# Reshaping a minibinder for flagellar assembly protein H

The target is flagellar assembly protein H from Cyanophyceae.

Target sequence: MRTDTIFYKLFQTFNTLLFELLNQPFEEGYEFISVEVKEKAFRFDGIFAPETIDKPIYFVEVQFQKKANFYWEFLSEILLYLSQYEPENDWKAVAIFADRQVAPTKLSSFQQELIDNQRLIPIYLDELGESESVAIAIVQLITSPESDAPKIVQGLK

Starting binder: HEEEKIKRNYAIVNAVKVAAAEKTKAQGGSDSDAQRVADLVEDIKDDIVEIYRRRSLAAERLANQ

Structure prediction before any mutation:
Amino acid sequence: MRTDTIFYKLFQTFNTLLFELLNQPFEEGYEFISVEVKEKAFRFDGIFAPETIDKPIYFVEVQFQKKANFYWEFLSEILLYLSQYEPENDWKAVAIFADRQVAPTKLSSFQQELIDNQRLIPIYLDELGESESVAIAIVQLITSPESDAPKIVQGLK
Amino acid sequence: HEEEKIKRNYAIVNAVKVAAAEKTKAQGGSDSDAQRVADLVEDIKDDIVEIYRRRSLAAERLANQ
């Protein structure tokens, strides 16, 4: 069992979920897919691929365990994808963490610059707050202690 | 008892399945939209219960330190 598998299914079911996590209006014209990077035997957890070149590709990675080199690995995989497929689209990277303790604490100036310019977007699932979204409620069911689950059920009623 | 906790956790996830489907329709979703939500929760039900079980075991280890 893997949380990345659960999130893959959530993103497939709720085409609004990425934009709700980003606190953005829903954008049409995306397909949620997996892409194999053949030369490195690597597969992204998920890519939100646009139907048109005027919209950015969103590379999405979910990480629930601390990994100090996570951002370098994520960025290297994105650049390898871009070198292989050479899309005309712009791109953004979304890193989804269970909480801030899971995220890397020492950032290079390059990583910090990408965050400051909203090209690398960290999301902390314990900071989402209250929402009327069914998708966010299911995310919170997964990320919250079981003692909180009755409150989540009540919020859905 | 562990068996009782598992039964309660499955009951909670089943309650989420029903409530999520009903809220989808209340928010303007079709019957098909609501069914997709119910199917999602059903597909991940065992995984959610296993996550809760692993967290409970970790909490017991901490309490025994």
């Amino acid at each position: 069992m893997r949380t990345d598998t659960i999130f893959y299914k959530l993103f497939q079911t709720f085409n609004t979920l990425l934009f709700e996590l980003l606190n953005q209006p829903f954008e049409e014209g995306y397909e949620f897919i997996s892409v194999e990077v053949k030369e490195k035997a690597f597969r992204f957890d998920g890519i939100f691929a646009p139907e048109t070149i005027d919209k950015p590709i969103y590379f999405v990675e979910v990480q629930f365990q601390k990994k100090a080199n996570f951002y370098w690995e994520f960025l290297s995989e994105i650049l390898l994808y871009l070198s292989q497929y050479e899309p005309e689209n712009d791109w953004k990277a979304v890193a989804i963490f269970a909480d801030r303790q899971v995220a890397p604490t020492k950032l290079s100036s390059f990583q910090q610059e990408l965050i400051d310019n909203q090209r690398l977007i960290p999301i902390y699932l314990d900071e989402l707050g209250e929402s009327e979204s069914v998708a966010i409620a299911i995310v919170q069911l997964i990320t919250s202690p079981e003692s909180d689950a009755p409150k989540i059920v009540q919020g859905l009623k | 008892h562990e068996e009782e906790k598992i039964k309660r956790n499955y009951a909670i996830v089943n309650a989420v399945k029903v409530a999520a489907a009903e809220k989808t329709k209340a928010q303007g979703g079709s019957d098909s939209d609501a069914q997709r939500v119910a199917d999602l929760v059903e597909d991940i039900k065992d995984d959610i219960v296993e996550i809760y079980r692993r967290r409970s075991l970790a909490a017991e280890r901490l309490a025994n330190q």

Every structure here is computed, and every verdict on binding comes from a prediction rather than a measurement.

## Lysine 23 to methionine

What does this replacement in the binder's first helix do?

Result: Computed binding drops sharply, and the starting design remains the incumbent. Lys23 forms a salt bridge with target Glu132, hydrogen-bonds to the Gly155 backbone and rests against Val134 and Leu156. Methionine cannot make those polar links, which may explain why the variant finds no reliable placement.

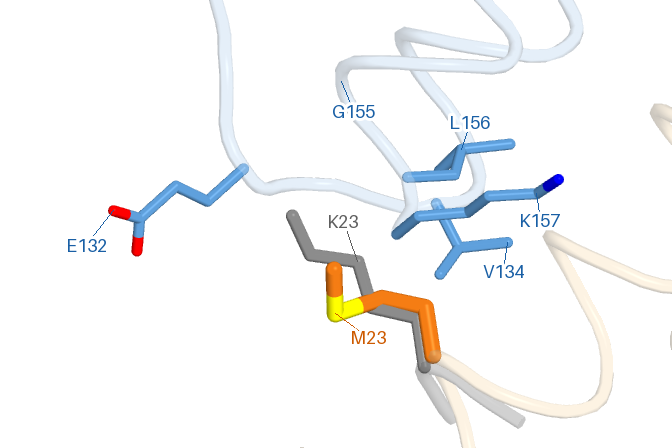
Lysine 23 to methionine near target Glu132, Val134, Gly155 and Leu156, with the old side chain gray, the new orange and target residues blue. Dashes in these pictures mark polar contacts in a single prediction; the discussion ignores those that don't recur across predictions.

## Alanine 20 to glutamine, leucine 40 to asparagine

How does one replacement in each helix fare?

Result: The pair scores far below the incumbent and is dropped. Ala20 grazes target Val134 and Leu156, while Leu40 lies against Lys9, Leu10, Thr13 and Phe14. The variant docks uncertainly; crowding at 20 or lost hydrophobic contact at 40 could be responsible.

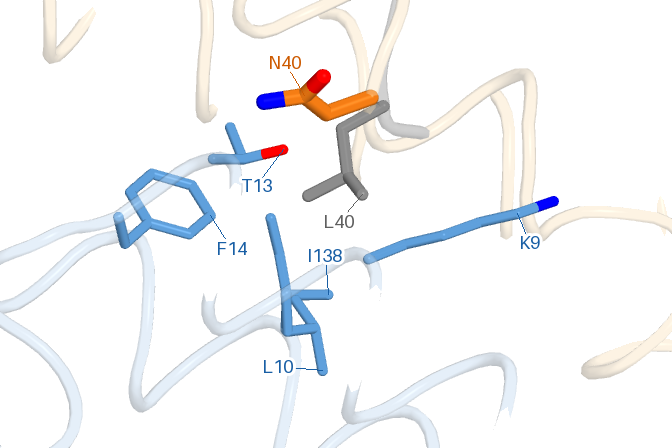
Leucine 40 to asparagine, overlaid on the earlier pose, beside target Lys9, Leu10, Thr13 and Phe14.

## Asparagine 9 to tyrosine, alanine 19 to methionine

What comes of larger side chains on the first helix?

Result: Predicted binding holds level, so the incumbent stays. Tyr9 trades a hydrogen bond with target Glu146 for packing against it. Met19 extends alanine's contact with target Leu156 to Val153 and Lys157, while binder Ala15 loses Val153. Gains and losses may cancel.

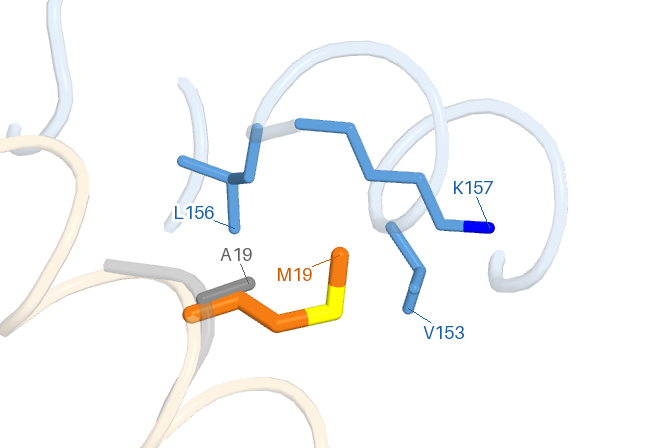
Alanine 19 to methionine beside target Val153, Leu156 and Lys157.

## Glutamine 27 to glutamate, isoleucine 48 to methionine

How does the complex respond to these two?

Result: They are predicted to destabilize it severely and are discarded. Gln27 hydrogen-bonds to the backbone of target Glu132, and Ile48 meets Leu141 and Ile142. No dependable model emerges, but glutamate might repel Glu132, or flexible methionine might fit less snugly.

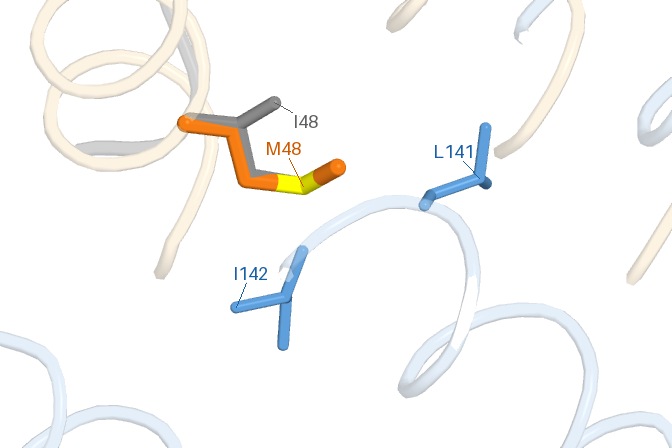
Isoleucine 48 to methionine beside target Leu141 and Ile142.

## Histidine 1 to asparagine, isoleucine 12 to valine

What follows from changing the binder's tip and first helix?

Result: Computed binding goes up, making this the incumbent. Position 1 has no lasting target contact before or after, and Val12 touches target Ala149 as isoleucine does. The contacts leave the gain unexplained.

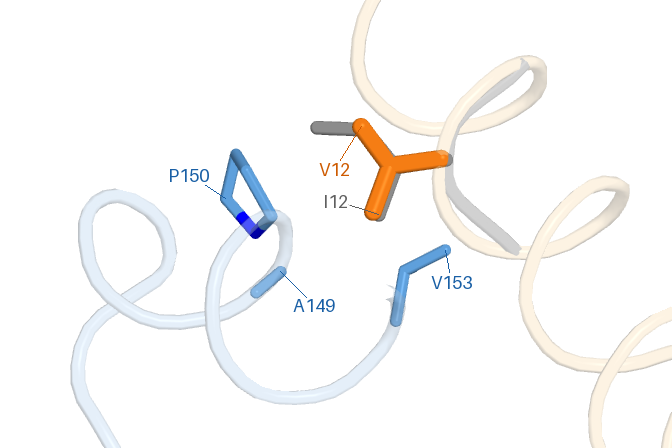
Isoleucine 12 to valine near target Ala149, Pro150 and Val153.

## Alanine 15 to glutamate, aspartate 47 to methionine

What if the first helix gains a charge and the second loses one?

Result: This step brings a predicted gain, and both replacements carry forward. Glu15 keeps alanine's contact with target Val153. Met47 gives up aspartate's salt bridge to target Arg2, retains Ile6 and adds Thr5 and Lys9. Broader nonpolar packing may help, though neither replacement is tested alone.

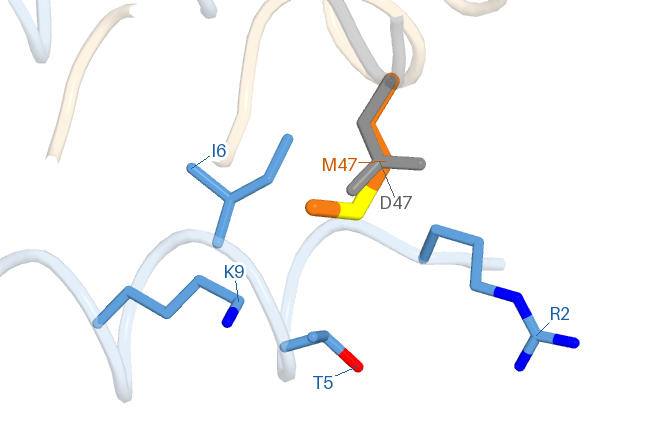
Aspartate 47 to methionine among target Arg2, Thr5, Ile6 and Lys9.

## Leucine 40 to glutamate, valine 41 to glutamine

How do these neighbors on the second helix fare?

Result: A large predicted loss rules them out. Leu40 covers the target patch around Leu10 and Phe14, and Val41 brushes Ile138. The variant's position is uncertain, plausibly because polar groups are costly to bury against these oily residues.

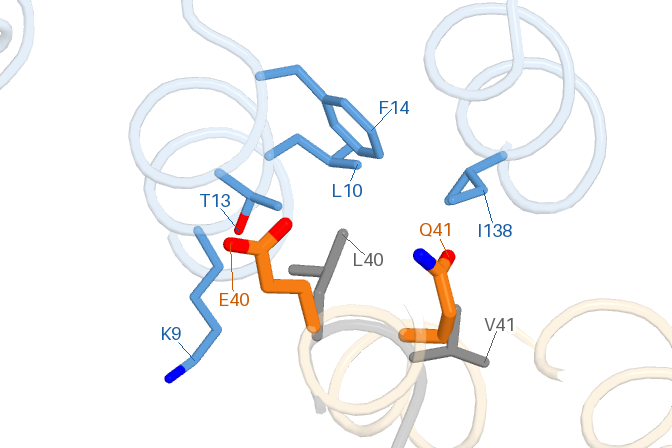
Leucine 40 to glutamate and valine 41 to glutamine, overlaid on the earlier pose, near target Leu10, Phe14 and Ile138.

## Isoleucine 44 to glutamine

What does an amide do in the second helix?

Result: It is predicted to diminish binding greatly and is not kept. Ile44 contacts target Ile6 and Lys9; glutamine retains only Ile6. Binder Met47 also loses Thr5 and Lys9, and binder Ile48 loses Ile142, suggesting that a nonpolar residue here steadies its neighbors.

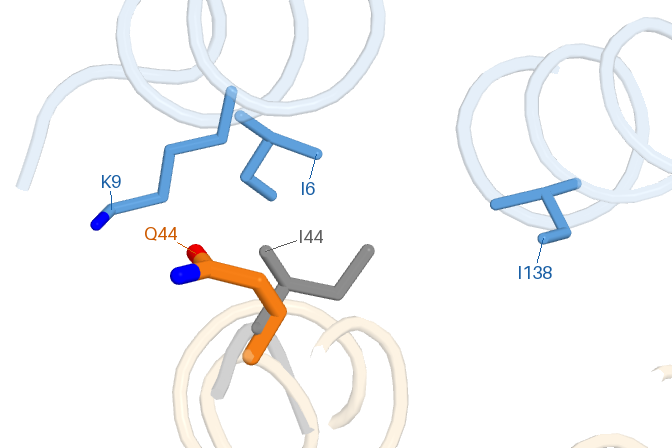
Isoleucine 44 to glutamine near target Ile6, Lys9 and Ile138.

## Leucine 40 to glutamine, tyrosine 52 to isoleucine

Where do these second-helix replacements leave the design?

Result: It scores far below the incumbent, which stands. Gln40 gains a hydrogen bond to the target's Thr13 backbone but loses Lys9 and Leu10. Ile52 still touches target Glu146, without tyrosine's bond to the Leu141 backbone. First-helix contacts shift too. All three polar replacements at 40 accompany large losses, implicating that position, although each has a partner.

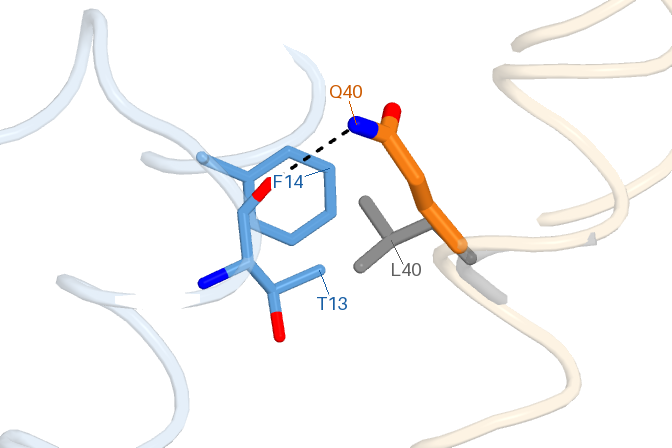
Leucine 40 to glutamine beside target Thr13 and Phe14, with the old binder overlaid on the new pose.

## Valine 16 to tyrosine, methionine 47 to tryptophan

What does an aromatic ring on each helix bring?

Result: Computed binding goes down, and the incumbent stays. Val16 touches target Leu141; tyrosine adds Ala137, Ile138, Leu156 and a hydrogen bond to the Val134 backbone. Trp47 keeps target Ile6 but exchanges Thr5 and Lys9 for Met1. Binder Glu15 and Lys23 each lose a contact, so either ring may strain the fit.

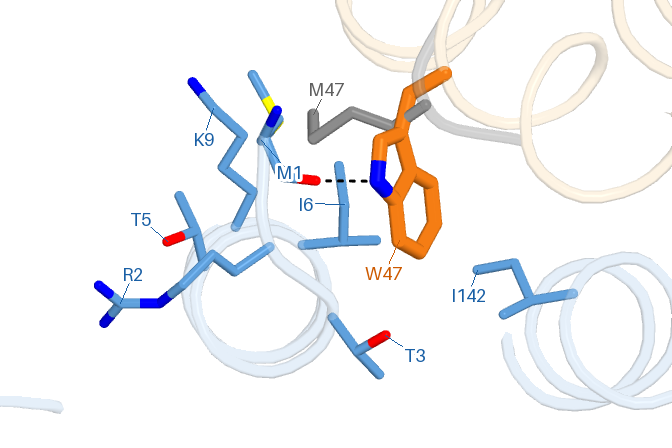
Methionine 47 to tryptophan near target Met1, Thr5, Ile6 and Lys9.

## Lysine 5 to histidine, valine 12 to threonine

How do these first-helix replacements compare with the incumbent?

Result: Predicted binding is essentially unchanged, and neither is adopted. His5 hydrogen-bonds to target Glu146, where lysine has no steady partner. Thr12 only skims target Ala149 and Val153, loosening valine's contact with Ala149. The effects may offset each other.

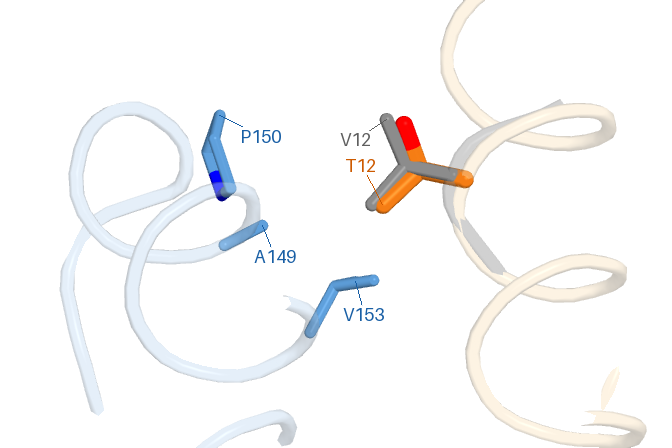
Valine 12 to threonine near target Ala149, Pro150 and Val153.

## Glutamate 15 to leucine, isoleucine 44 to valine

What happens with a branched nonpolar replacement on each helix?

Result: The variant scores about level with the incumbent, which remains. Leu15 preserves contact with target Val153, and Val44 with Ile6 and Lys9. Alongside the glutamine result, this suggests that position 44 needs hydrophobicity more than an exact size.

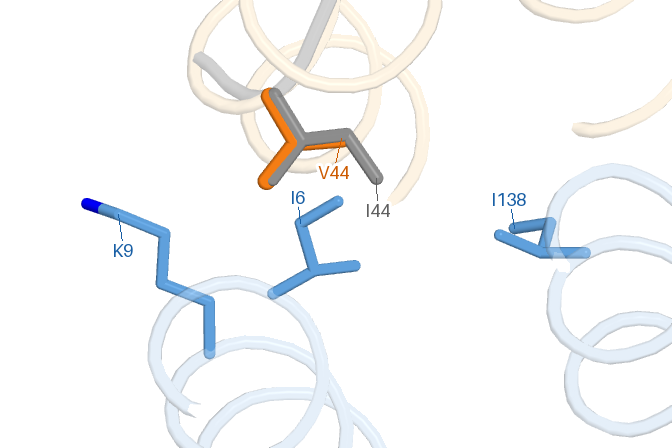
Isoleucine 44 to valine near target Ile6, Lys9 and Ile138.

## Valine 37 to arginine, arginine 55 to tyrosine

What comes of altering both ends of the second helix's contact face?

Result: The pair is predicted to destabilize the complex badly and is set aside. Val37 rests on target Phe14, while Arg55 hydrogen-bonds to the backbones of Ile142 and Ser144. Without a trustworthy model, either a charge beside Phe14 or the loss of arginine's bonds could be responsible.

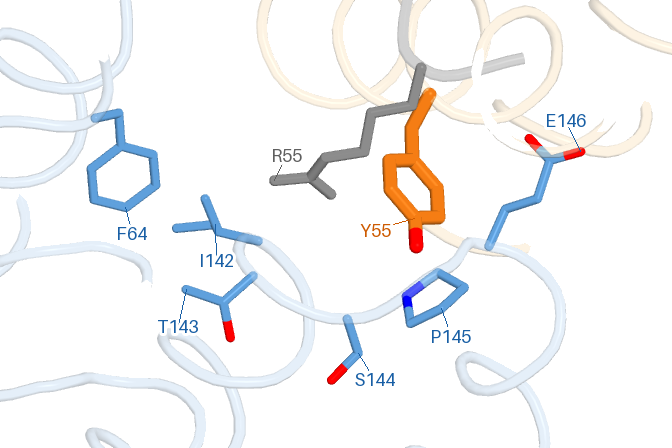
Arginine 55 to tyrosine, overlaid on the earlier pose, near target Ile142, Thr143 and Ser144.

## Valine 16 to phenylalanine

What does this first-helix replacement do alone?

Result: It is predicted to boost binding and becomes the incumbent. Where valine meets only target Leu141, phenylalanine also reaches Ala137, Ile138, Ile152, Val153 and Leu156, apparently filling a hydrophobic pocket. Binder Glu15 gains a salt bridge to Lys157, though Lys23 loses its Gly155 bond and Met47 leaves Thr5 and Lys9. The earlier loss with tyrosine could reflect its hydroxyl or the accompanying Trp47.

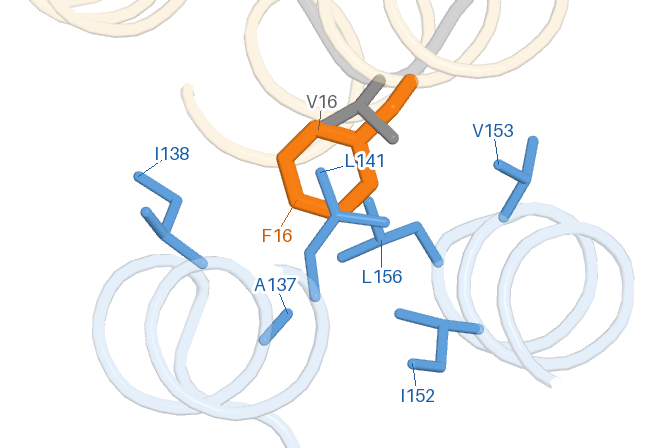
Valine 16 to phenylalanine among target Ala137, Ile138, Leu141, Ile152, Val153 and Leu156.

## Alanine 20 to glutamate

How does an acidic side chain fare here on the first helix?

Result: Computed binding falls steeply, so alanine stays. Ala20 lightly touches target Val134 and Leu156, and the variant has no convincing docked arrangement. Together with the glutamine variant, this suggests that long polar side chains suit this nonpolar spot poorly.

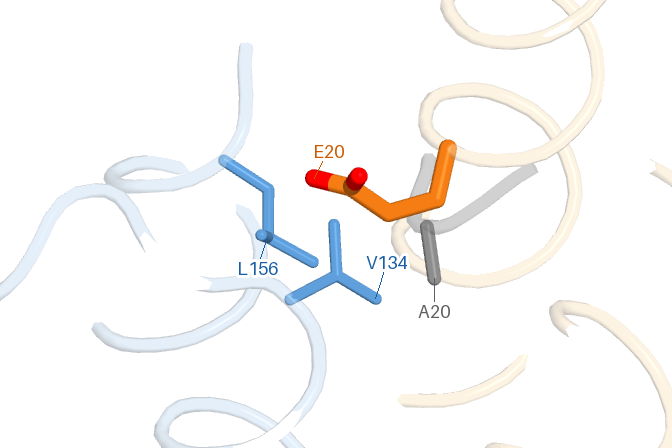
Alanine 20 to glutamate, overlaid on the earlier pose, beside target Val134 and Leu156.

## Threonine 24 to methionine, methionine 47 to isoleucine

What follows when one helix gains a methionine and the other loses one?

Result: There is no clear predicted change, and the incumbent holds. Met24 firms up threonine's faint contact with target Val134. Ile47 keeps target Met1 and Ile6 but loses Arg2, perhaps an even trade.

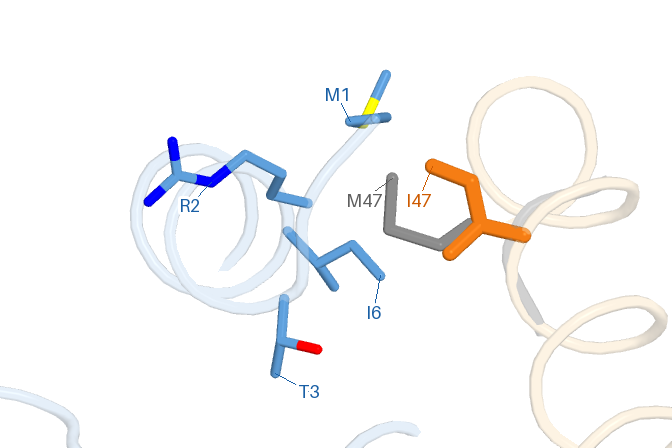
Methionine 47 to isoleucine near target Met1, Arg2 and Ile6.

## What the target wants

The best design carries Asn1, Val12, Glu15, Phe16 and Met47. It scores far above the start, with a confidently predicted interface.

Final binder: NEEEKIKRNYAVVNEFKVAAAEKTKAQGGSDSDAQRVADLVEDIKDMIVEIYRRRSLAAERLANQ

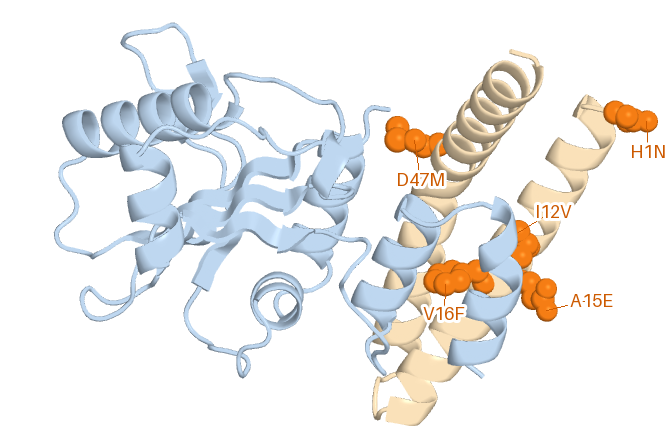
The final complex, with the target pale blue, the binder pale orange and side chains differing from the start as orange spheres.

The predictions favor a hydrophobic center: binder Phe16 in the pocket around target Leu141, and isoleucine or valine at 44 against Ile6. Paired steps also support keeping binder Leu40 and Val37 against Phe14, and Ile48 against Ile142. Positions 12, 15 and 47 appear more tolerant.

Around that center, the models favor binder Lys23 paired with target Glu132, and probably the backbone hydrogen bonds made by binder Gln27, Tyr52 and Arg55. They argue against removing the charge at 23, replacing small Ala20 with a long polar side chain, or putting polar residues at 44 and, most likely, 40.